# Side-chain swaps in a nanobody against a DUF7483 domain protein

The target was a DUF7483 domain-containing protein from Gracilibacteria bacterium.

Target sequence: MVAYTATANPNRRISHGMGVVPELIINKQRSVGSGWQTYSASLGRSAFLSLNSTVAVNTSFTNIWGISDPTTMDFGVDETNLLTNGATQISYLFATKANISKVGSYTGNG

Starting nanobody, numbered sequentially: QVQLQESGGGLVQAGGSLRLSCAASGSTIHDLLVGWYRQAPGKQREFVAISFYIILFYAGSVKGRFTISRDNAKNTVYLQMNSLEPEDTAVYYCNVDDDDEEYWGQGTQVTVSA

Co-folded model of the target and the binder:
């Protein structure tokens, strides 16, 4: 789990402690009433899922998850198009090769 | 508050099957991120599977052998484990996330003999 505050940066990189490339990122905005925005490696950086009572795939924004793929150390977010400026974000990260339970909760930084 | 109780662990020979159950009480869990994790002695706890809305995601080491599922009427999460290997030996934990709150079960031991 990784925590950060959105800063209206269209190409933001968020650090994570997984040590492997995340393949699924489930992101929740806390201070706003939005659904969960989800990255999937199978759908790519220009698609997101909105997870709520009605699940929808959105492909309207190129590079919604950054101009570069997630790495072993970080992942990208277009905060301008995906997030509300100033809102706190919680991201849950998963990978098929991970030997870790959840990222962020144990590092104190998210 | 959510309380979680795992069951279904035990001793099984390699190639066998087990079905783990995680019964939740205190709140419904069907809108929550639920998962299974495991920890072998001397190792870090590792991700096994998660279920969240239509999303199912598995660790590569268990994909194709393990299936996470839910029964919302029973407020219960399952892990069907097939083709078990000695490397699957661990304590298996159920987990539920509700906003900032993490809930864990007590764990159930699975032991796979060669």
């Amino acid at each position: 789990m990784v925590a950060y505050t959105a800063t209206a940066n269209p190409n933001r990189r968020i650090s994570h402690g997984m040590g492997v490339v995340p393949e699924l990122i489930i992101n929740k905005q806390r201070s706003v009433g939005s659904g969960w925005q989800t990255y999937s490696a199978s759908l790519g950086r220009s698609a997101f899922l909105s997870l709520n009572s009605t699940v929808a795939v959105n492909t309207s924004f190129t590079n919604i998850w950054g101009i570069s793929d997630p790495t072993t150390m970080d992942f990208g977010v277009d905060e301008t198009n995906l997030l509300t400026n100033g809102a706190t974000q919680i991201s849950y990260l998963f990978a098929t090769k991970a030997n870790i339970s959840k990222v962020g909760s144990y590092t104190g930084n998210g | 508050q959510v309380q979680l109780q795992e069951s279904g662990g035990g001793l099984v020979q390699a190639g066998g099957s087990l079905r783990l159950s995680c019964a939740a009480s205190g709140s419904t869990i069907h809108d929550l991120l639920v998962g299974w994790y495991r920890q072998a002695p001397g190792k870090q706890r590792e991700f096994v599977a998660i279920s969240f809305y239509i999303i199912l995601f598995y660790a590569g080491s268990v994909k194709g052998r393990f299936t996470i599922s839910r029964d919302n009427a029973k407020n219960t999460v399952y892990l069907q484990m097939n083709s078990l290997e000695p490397e699957d030996t661990a304590v298996y934990y159920c987990n539920v996330d509700d906003d900032d709150e993490e809930y864990w079960g007590q764990g159930t031991q699975v032991t796979v003999s060669a």

All structures and binding outcomes here were computed, and none was measured.

## F52W/Y53F

Predicted affinity fell with F52W/Y53F. In the nanobody's CDR2, F52 had rested against target I26, W36 and L51, and Y53 against target L51 and N52. The variant could not be placed reliably, perhaps because tryptophan was too bulky. The starting design remained the template, the best design so far and the basis of the next variant.

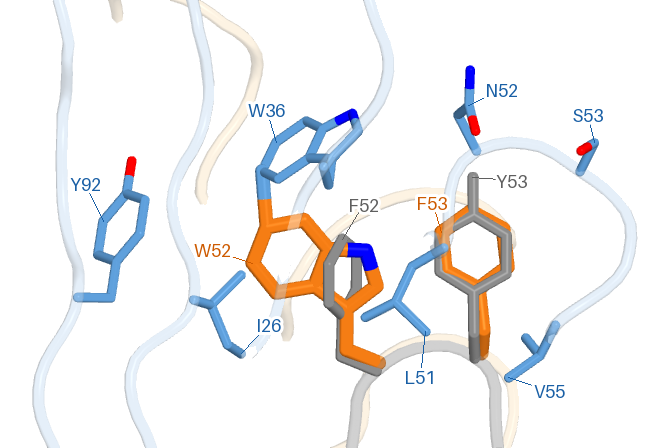
F52W/Y53F near target I26, W36, L51 and N52, with old side chains gray, new ones orange and target residues blue. In every panel, a dashed line is a polar contact in that particular model; the discussion ignores those that don't recur across predictions.

## H30K

H30K was predicted to be harmless but brought no gain, and was not kept. Neither histidine nor lysine at this CDR1 position made lasting contact with the target.

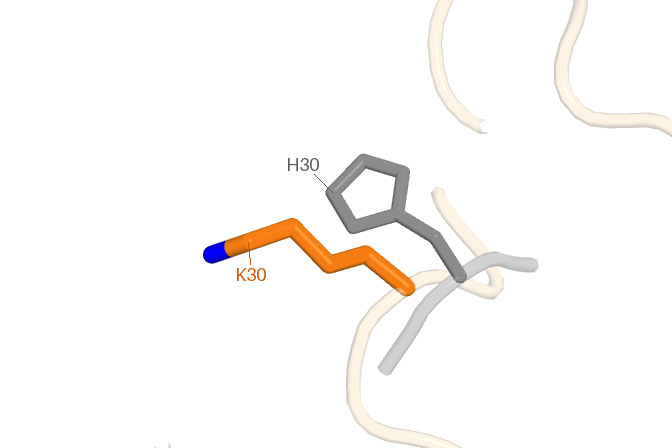
H30K, with no target residue close enough to draw.

## I55Y/D99V

The I55Y/D99V variant was far less likely to bind, by the model, and had no dependable pose. I55 in CDR2 had nestled against target L24, T38 and L51. D99 in CDR3 had formed a salt bridge with target K28 and a backbone hydrogen bond with target Y92. Either the added bulk or the lost charge could have been responsible.

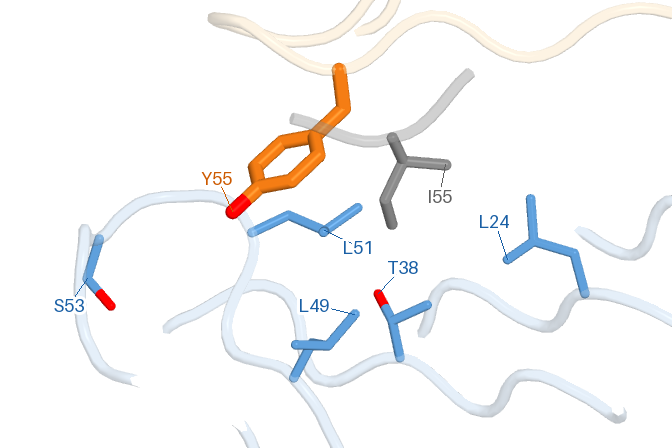
I55Y beside target L24, T38, L49 and L51.

## A59Y/D97M

Predicted affinity held roughly steady with A59Y/D97M, and the template stood. In CDR2, A59 had only grazed target T96, whereas tyrosine lay along T96, K97 and A98. In CDR3, M97 still touched target Y92 but lacked the aspartate's salt bridge to target K102, which also lost contact with nanobody Y37 and N95. Gains and losses may have cancelled.

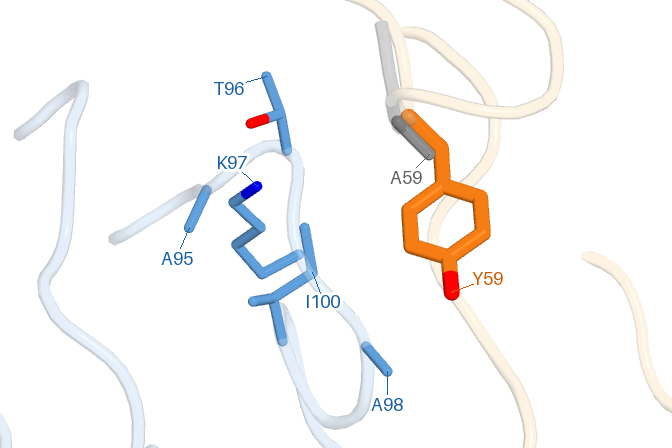
A59Y beside target T96, K97 and A98.

## I55F/A59G

I55F/A59G was expected to hurt badly, and its binding mode was uncertain. Glycine removed a methyl group that had hardly reached the target, while adding backbone flexibility. Phenylalanine again put a ring where isoleucine had fitted against target L24, T38 and L51, suggesting limited room there.

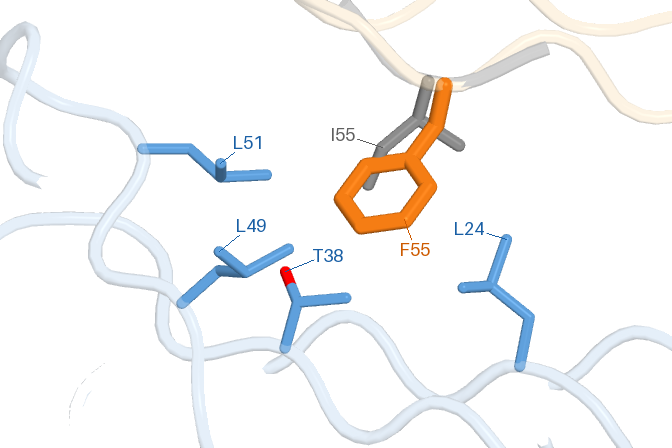
I55F beside target L24, T38, L49 and L51.

## T28S/L32D

T28S/L32D left predicted affinity about the same and was set aside. Neither CDR1 position engaged the target consistently, before or after. In CDR3, D97 gained a hydrogen bond to target Y92 while D100 lost its salt bridge to target R30.

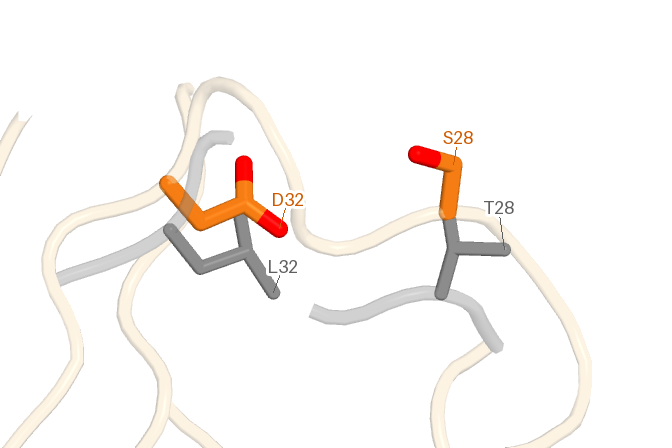
T28S/L32D, with no target residue close enough to draw.

## L33G/Y53L

Predicted affinity dropped steeply with L33G/Y53L, and no trustworthy complex emerged. L33 in CDR1 had leaned on target Y92, and Y53 on target L51 and N52. Glycine probably gave up useful hydrophobic contact and loosened the loop, although the swaps were not tested separately.

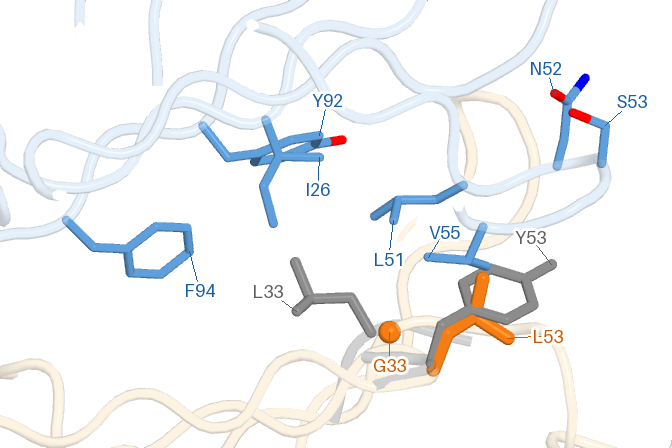
L33G/Y53L near target L51, N52 and Y92.

## I50L/F57Y

Although chemically conservative, I50L/F57Y was predicted to be very harmful and left the pose unresolved. Both CDR2 residues had touched target F94, and F57 had also met E23, L24, A95 and T96. A snug site might tolerate neither shifted branching nor an added hydroxyl.

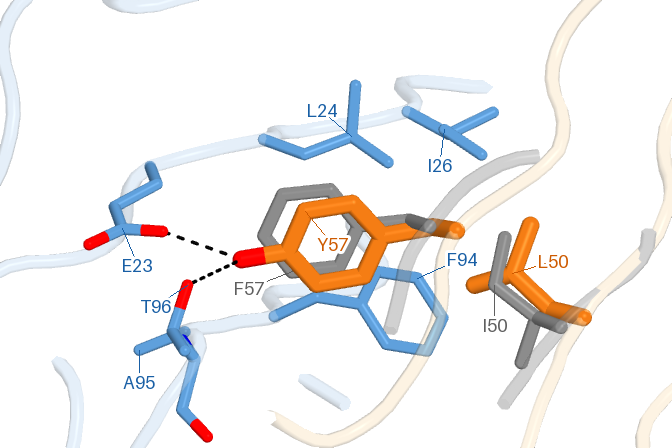
I50L/F57Y near target E23, L24, F94, A95 and T96.

## F57M

F57M alone made the nanobody much less likely to bind, by the model, which found no convincing placement for it. Methionine is hydrophobic but flexible, so the site around target L24 and F94 appeared to need the broad, rigid face of phenylalanine.

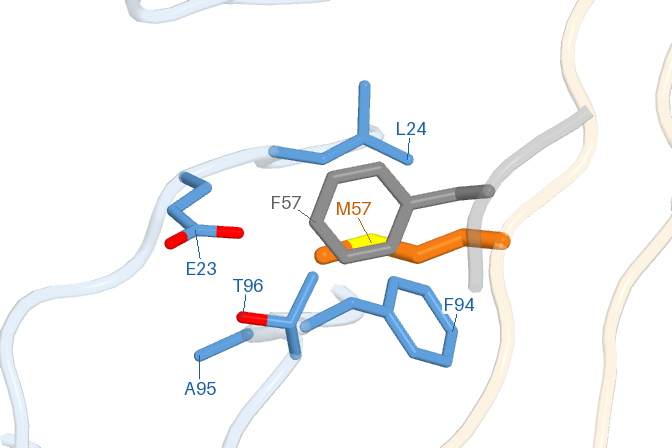
F57M beside target E23, L24, F94, A95 and T96.

## V34A

V34A had essentially no effect on predicted affinity and was not adopted. This CDR1 residue made no persistent target contact at either size.

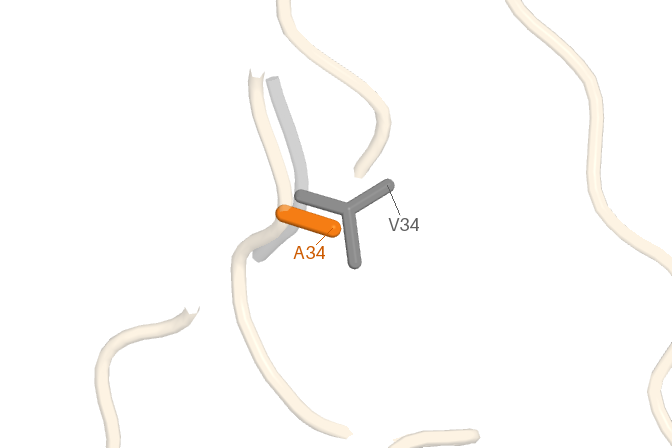
V34A, with no target residue close enough to draw.

## A59L

Predicted affinity rose with A59L, which became the template. Alanine had merely brushed target T96, but leucine reached A98 in the same loop. The longer side chain plausibly buried more nonpolar surface at the edge of the interface.

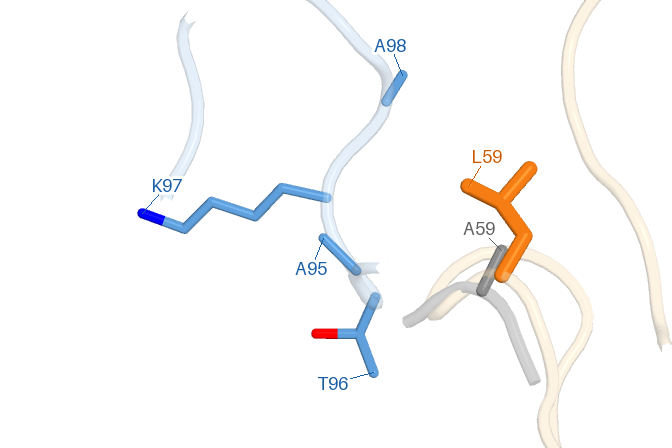
A59L beside target T96, K97 and A98.

## D31F/F52L

D31F/F52L was predicted to be helpful, and both swaps were carried forward. Position 31 in CDR1 stayed clear of the target, and L52 kept phenylalanine's contacts with target I26, W36 and L51.

The surroundings shifted, however. Nanobody L32 and L33 reached target W36, and D97 replaced D100 as the salt-bridge partner of target R30. Meanwhile, I55 left target L24 and F57 left target E23. The smaller leucine may have let CDR1 settle closer.

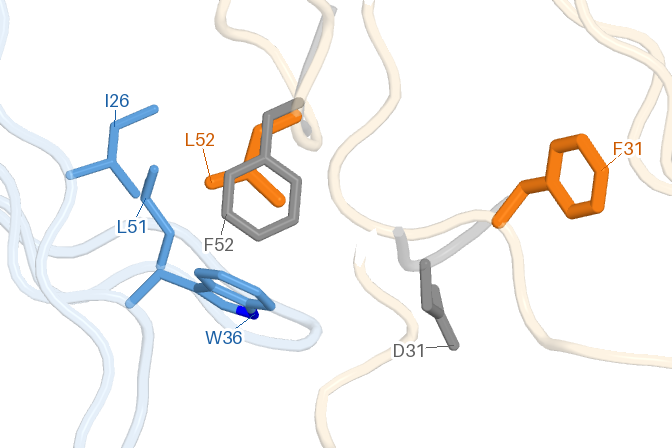
D31F/F52L, shown with target I26, W36 and L51.

## D100G

Predicted affinity decreased with D100G. The CDR3 aspartate had only skimmed target R30, and glycine just brushed target M1, I90 and Y92. Nanobody Y53 and I55 gained contacts, but D97 lost its salt bridge to target R30, and both D97 and L32 left target W36. D100 may therefore have helped hold its loop in shape.

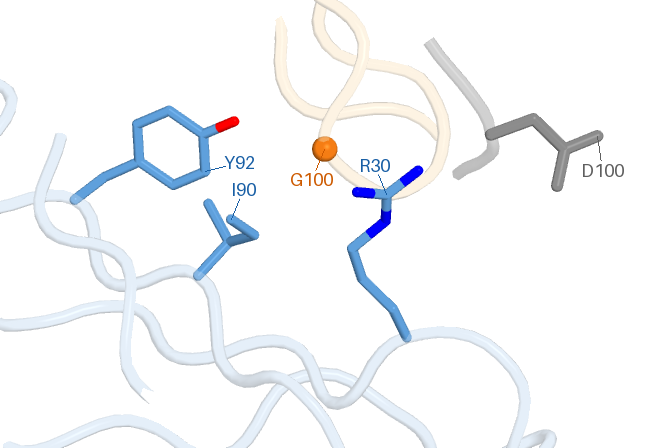
D100G near target R30, I90 and Y92, with the old binder laid onto the new pose.

## F57V/D97Y

The F57V/D97Y variant was far less likely to bind, by the model, and could not be positioned with confidence. Valine was probably too small to replace the ring against target L24, F94, A95 and T96. Tyrosine also removed a carboxylate that had paired with target R30, from a residue that touched target W36 and hydrogen-bonded to Y92.

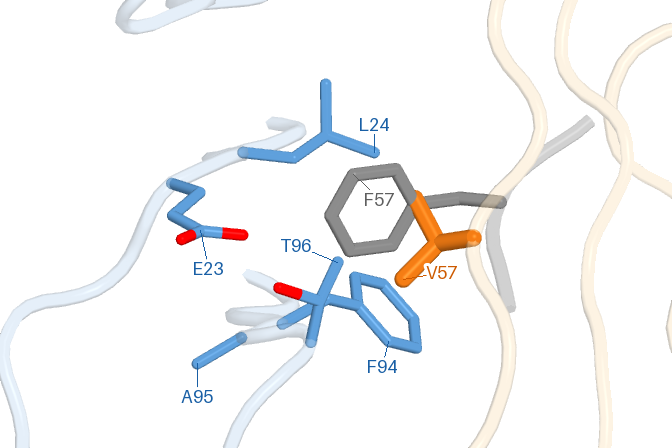
F57V beside target L24, F94, A95 and T96.

## L32D/L52F

L32D/L52F was expected to hurt. D32 still touched target W36, and the restored F52 met target I26, W36 and L51 as leucine had. Nanobody D99 fitted less closely against target K28, but the contacts otherwise explained little.

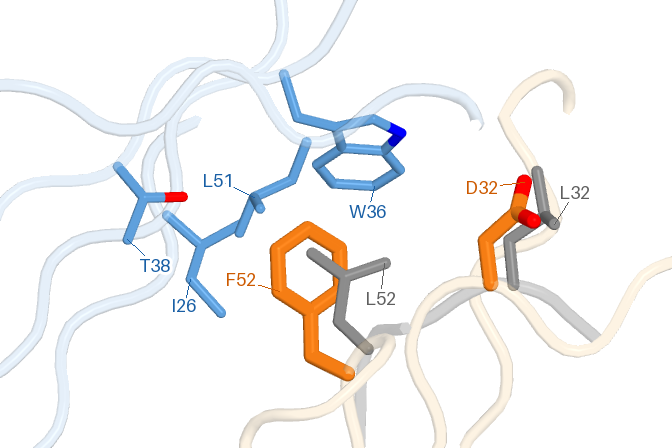
L32D/L52F, shown with target I26, W36, T38 and L51.

## L52F

Predicted affinity fell sharply with L52F alone. The ring kept the same target neighbors, yet nanobody L32 and L33 lost target W36, and the salt bridge to target R30 passed from D97 back to D100. I55 regained target L24.

This reversal isolated leucine's value in the template and suggested that the ring held CDR1 away. The milder loss in the preceding variant implied that D32 had partly compensated.

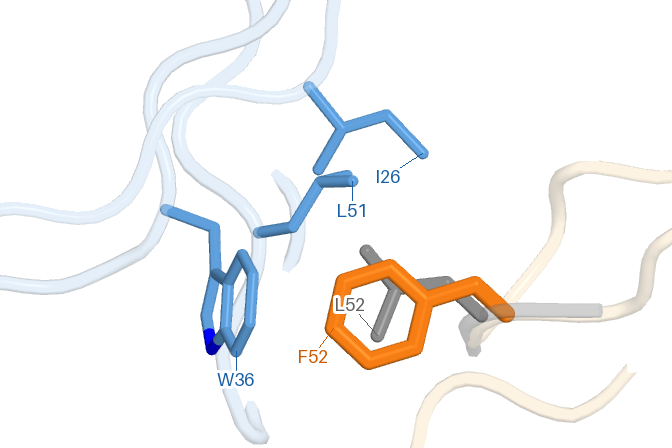
L52F beside target I26, W36 and L51.

## Y58S/D99L

Y58S/D99L was predicted to be harmful. Position 58 in CDR2 scarcely reached target T96 in either form. L99 lay against target K28 and W36, but lacked the aspartate's salt bridge to K28 and backbone hydrogen bond with R30. Nanobody D97 also lost its pairing with target R30, while L32 and E102 left target W36 and M1, respectively. New contacts from I55 and F57 apparently could not compensate.

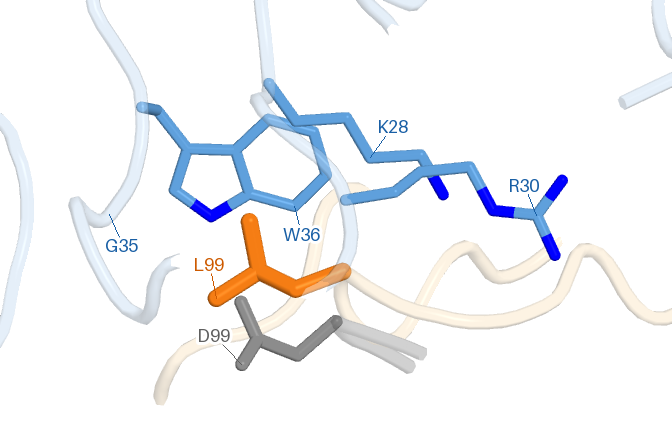
D99L beside target K28, R30 and W36.

## Y53S/E102L

Predicted affinity increased with Y53S/E102L, and the variant became the template. Serine stayed against target L51 but gave up tyrosine's contact with N52, including a hydrogen bond to its backbone. In CDR3, L102 kept glutamate's contact with target Y92 and left M1.

Nanobody F31 now reached target N52 and S53, and L33 reached target I26, although L32 left W36. Serine may have made room for F31, and leucine may have suited the Y92 ring, but neither swap was tested alone.

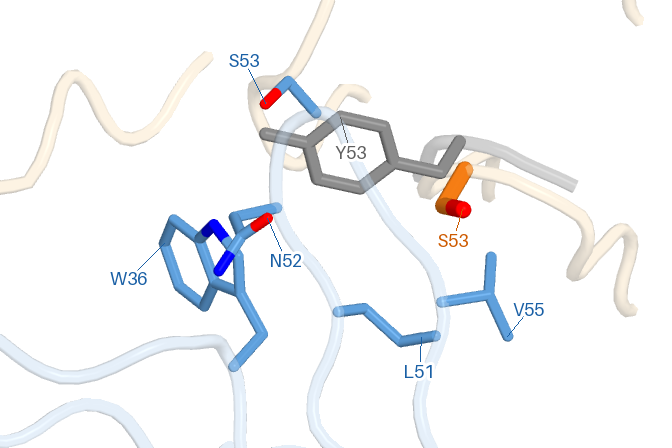
Y53S beside target W36, L51, N52 and S53.

## Y58Q/D99S

Y58Q/D99S was expected to hurt severely. Q58 remained marginal at target T96. S99 still touched target K28 but lost the salt bridge and the backbone hydrogen bond with target R30. Nanobody L33 and L102 also left target I26 and Y92, respectively. Losing the charge was a plausible cause, though a structural role for Y58 could not be excluded.

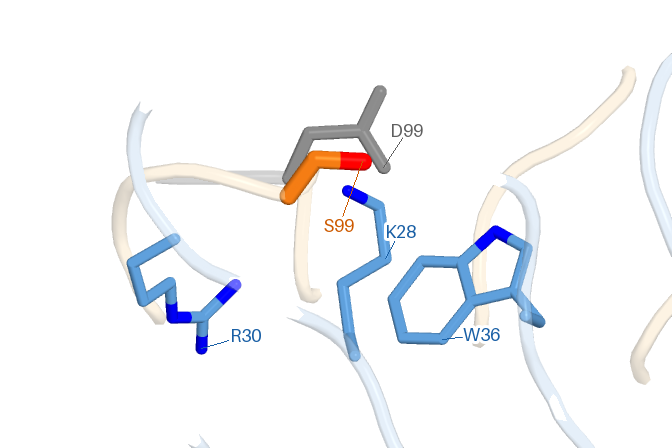
D99S beside target K28, R30 and W36.

## The final design

The best design carried D31F/F52L/Y53S/A59L/E102L. It had a confidently modelled interface and was predicted to be far more likely to bind than the starting nanobody.

Final sequence: QVQLQESGGGLVQAGGSLRLSCAASGSTIHFLLVGWYRQAPGKQREFVAISLSIILFYLGSVKGRFTISRDNAKNTVYLQMNSLEPEDTAVYYCNVDDDDELYWGQGTQVTVSA

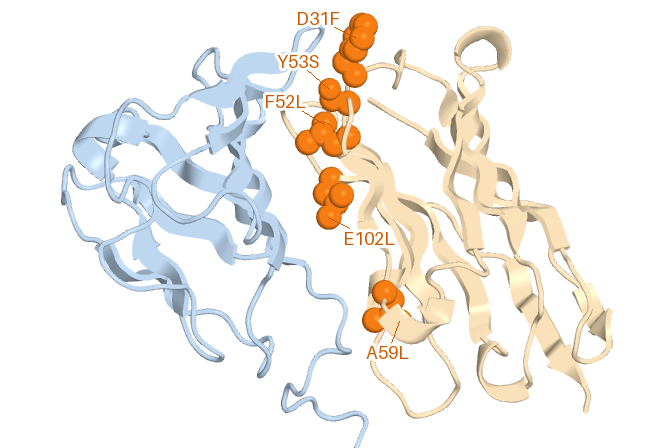
The final complex, with the target pale blue, the binder pale orange and side chains that differ from the start as orange spheres.

## What the target wants from a binder

The predictions favored close-fitting hydrophobic side chains across the target's strands. Nanobody F57 covered target L24 and F94, with F47 and I50 also meeting F94. Leucine at 52 suited target I26, W36 and L51, alongside L33 and the aliphatic I55. At the edges, leucine at 59 reached target A98, while F31, a small residue at 53 and L102 were favored in combination.

They also favored an acidic CDR3, with D97 facing target R30, D99 facing target K28 and D100 probably supporting the loop. Nanobody positions 28, 30 and 34 tolerated the swaps tried, without benefit.

Single swaps argued against methionine at 57, glycine at 100 and, in the later template, phenylalanine at 52. Paired swaps cautioned, less conclusively, against rings at 55, glycine at 33 and removal of the charge at 99.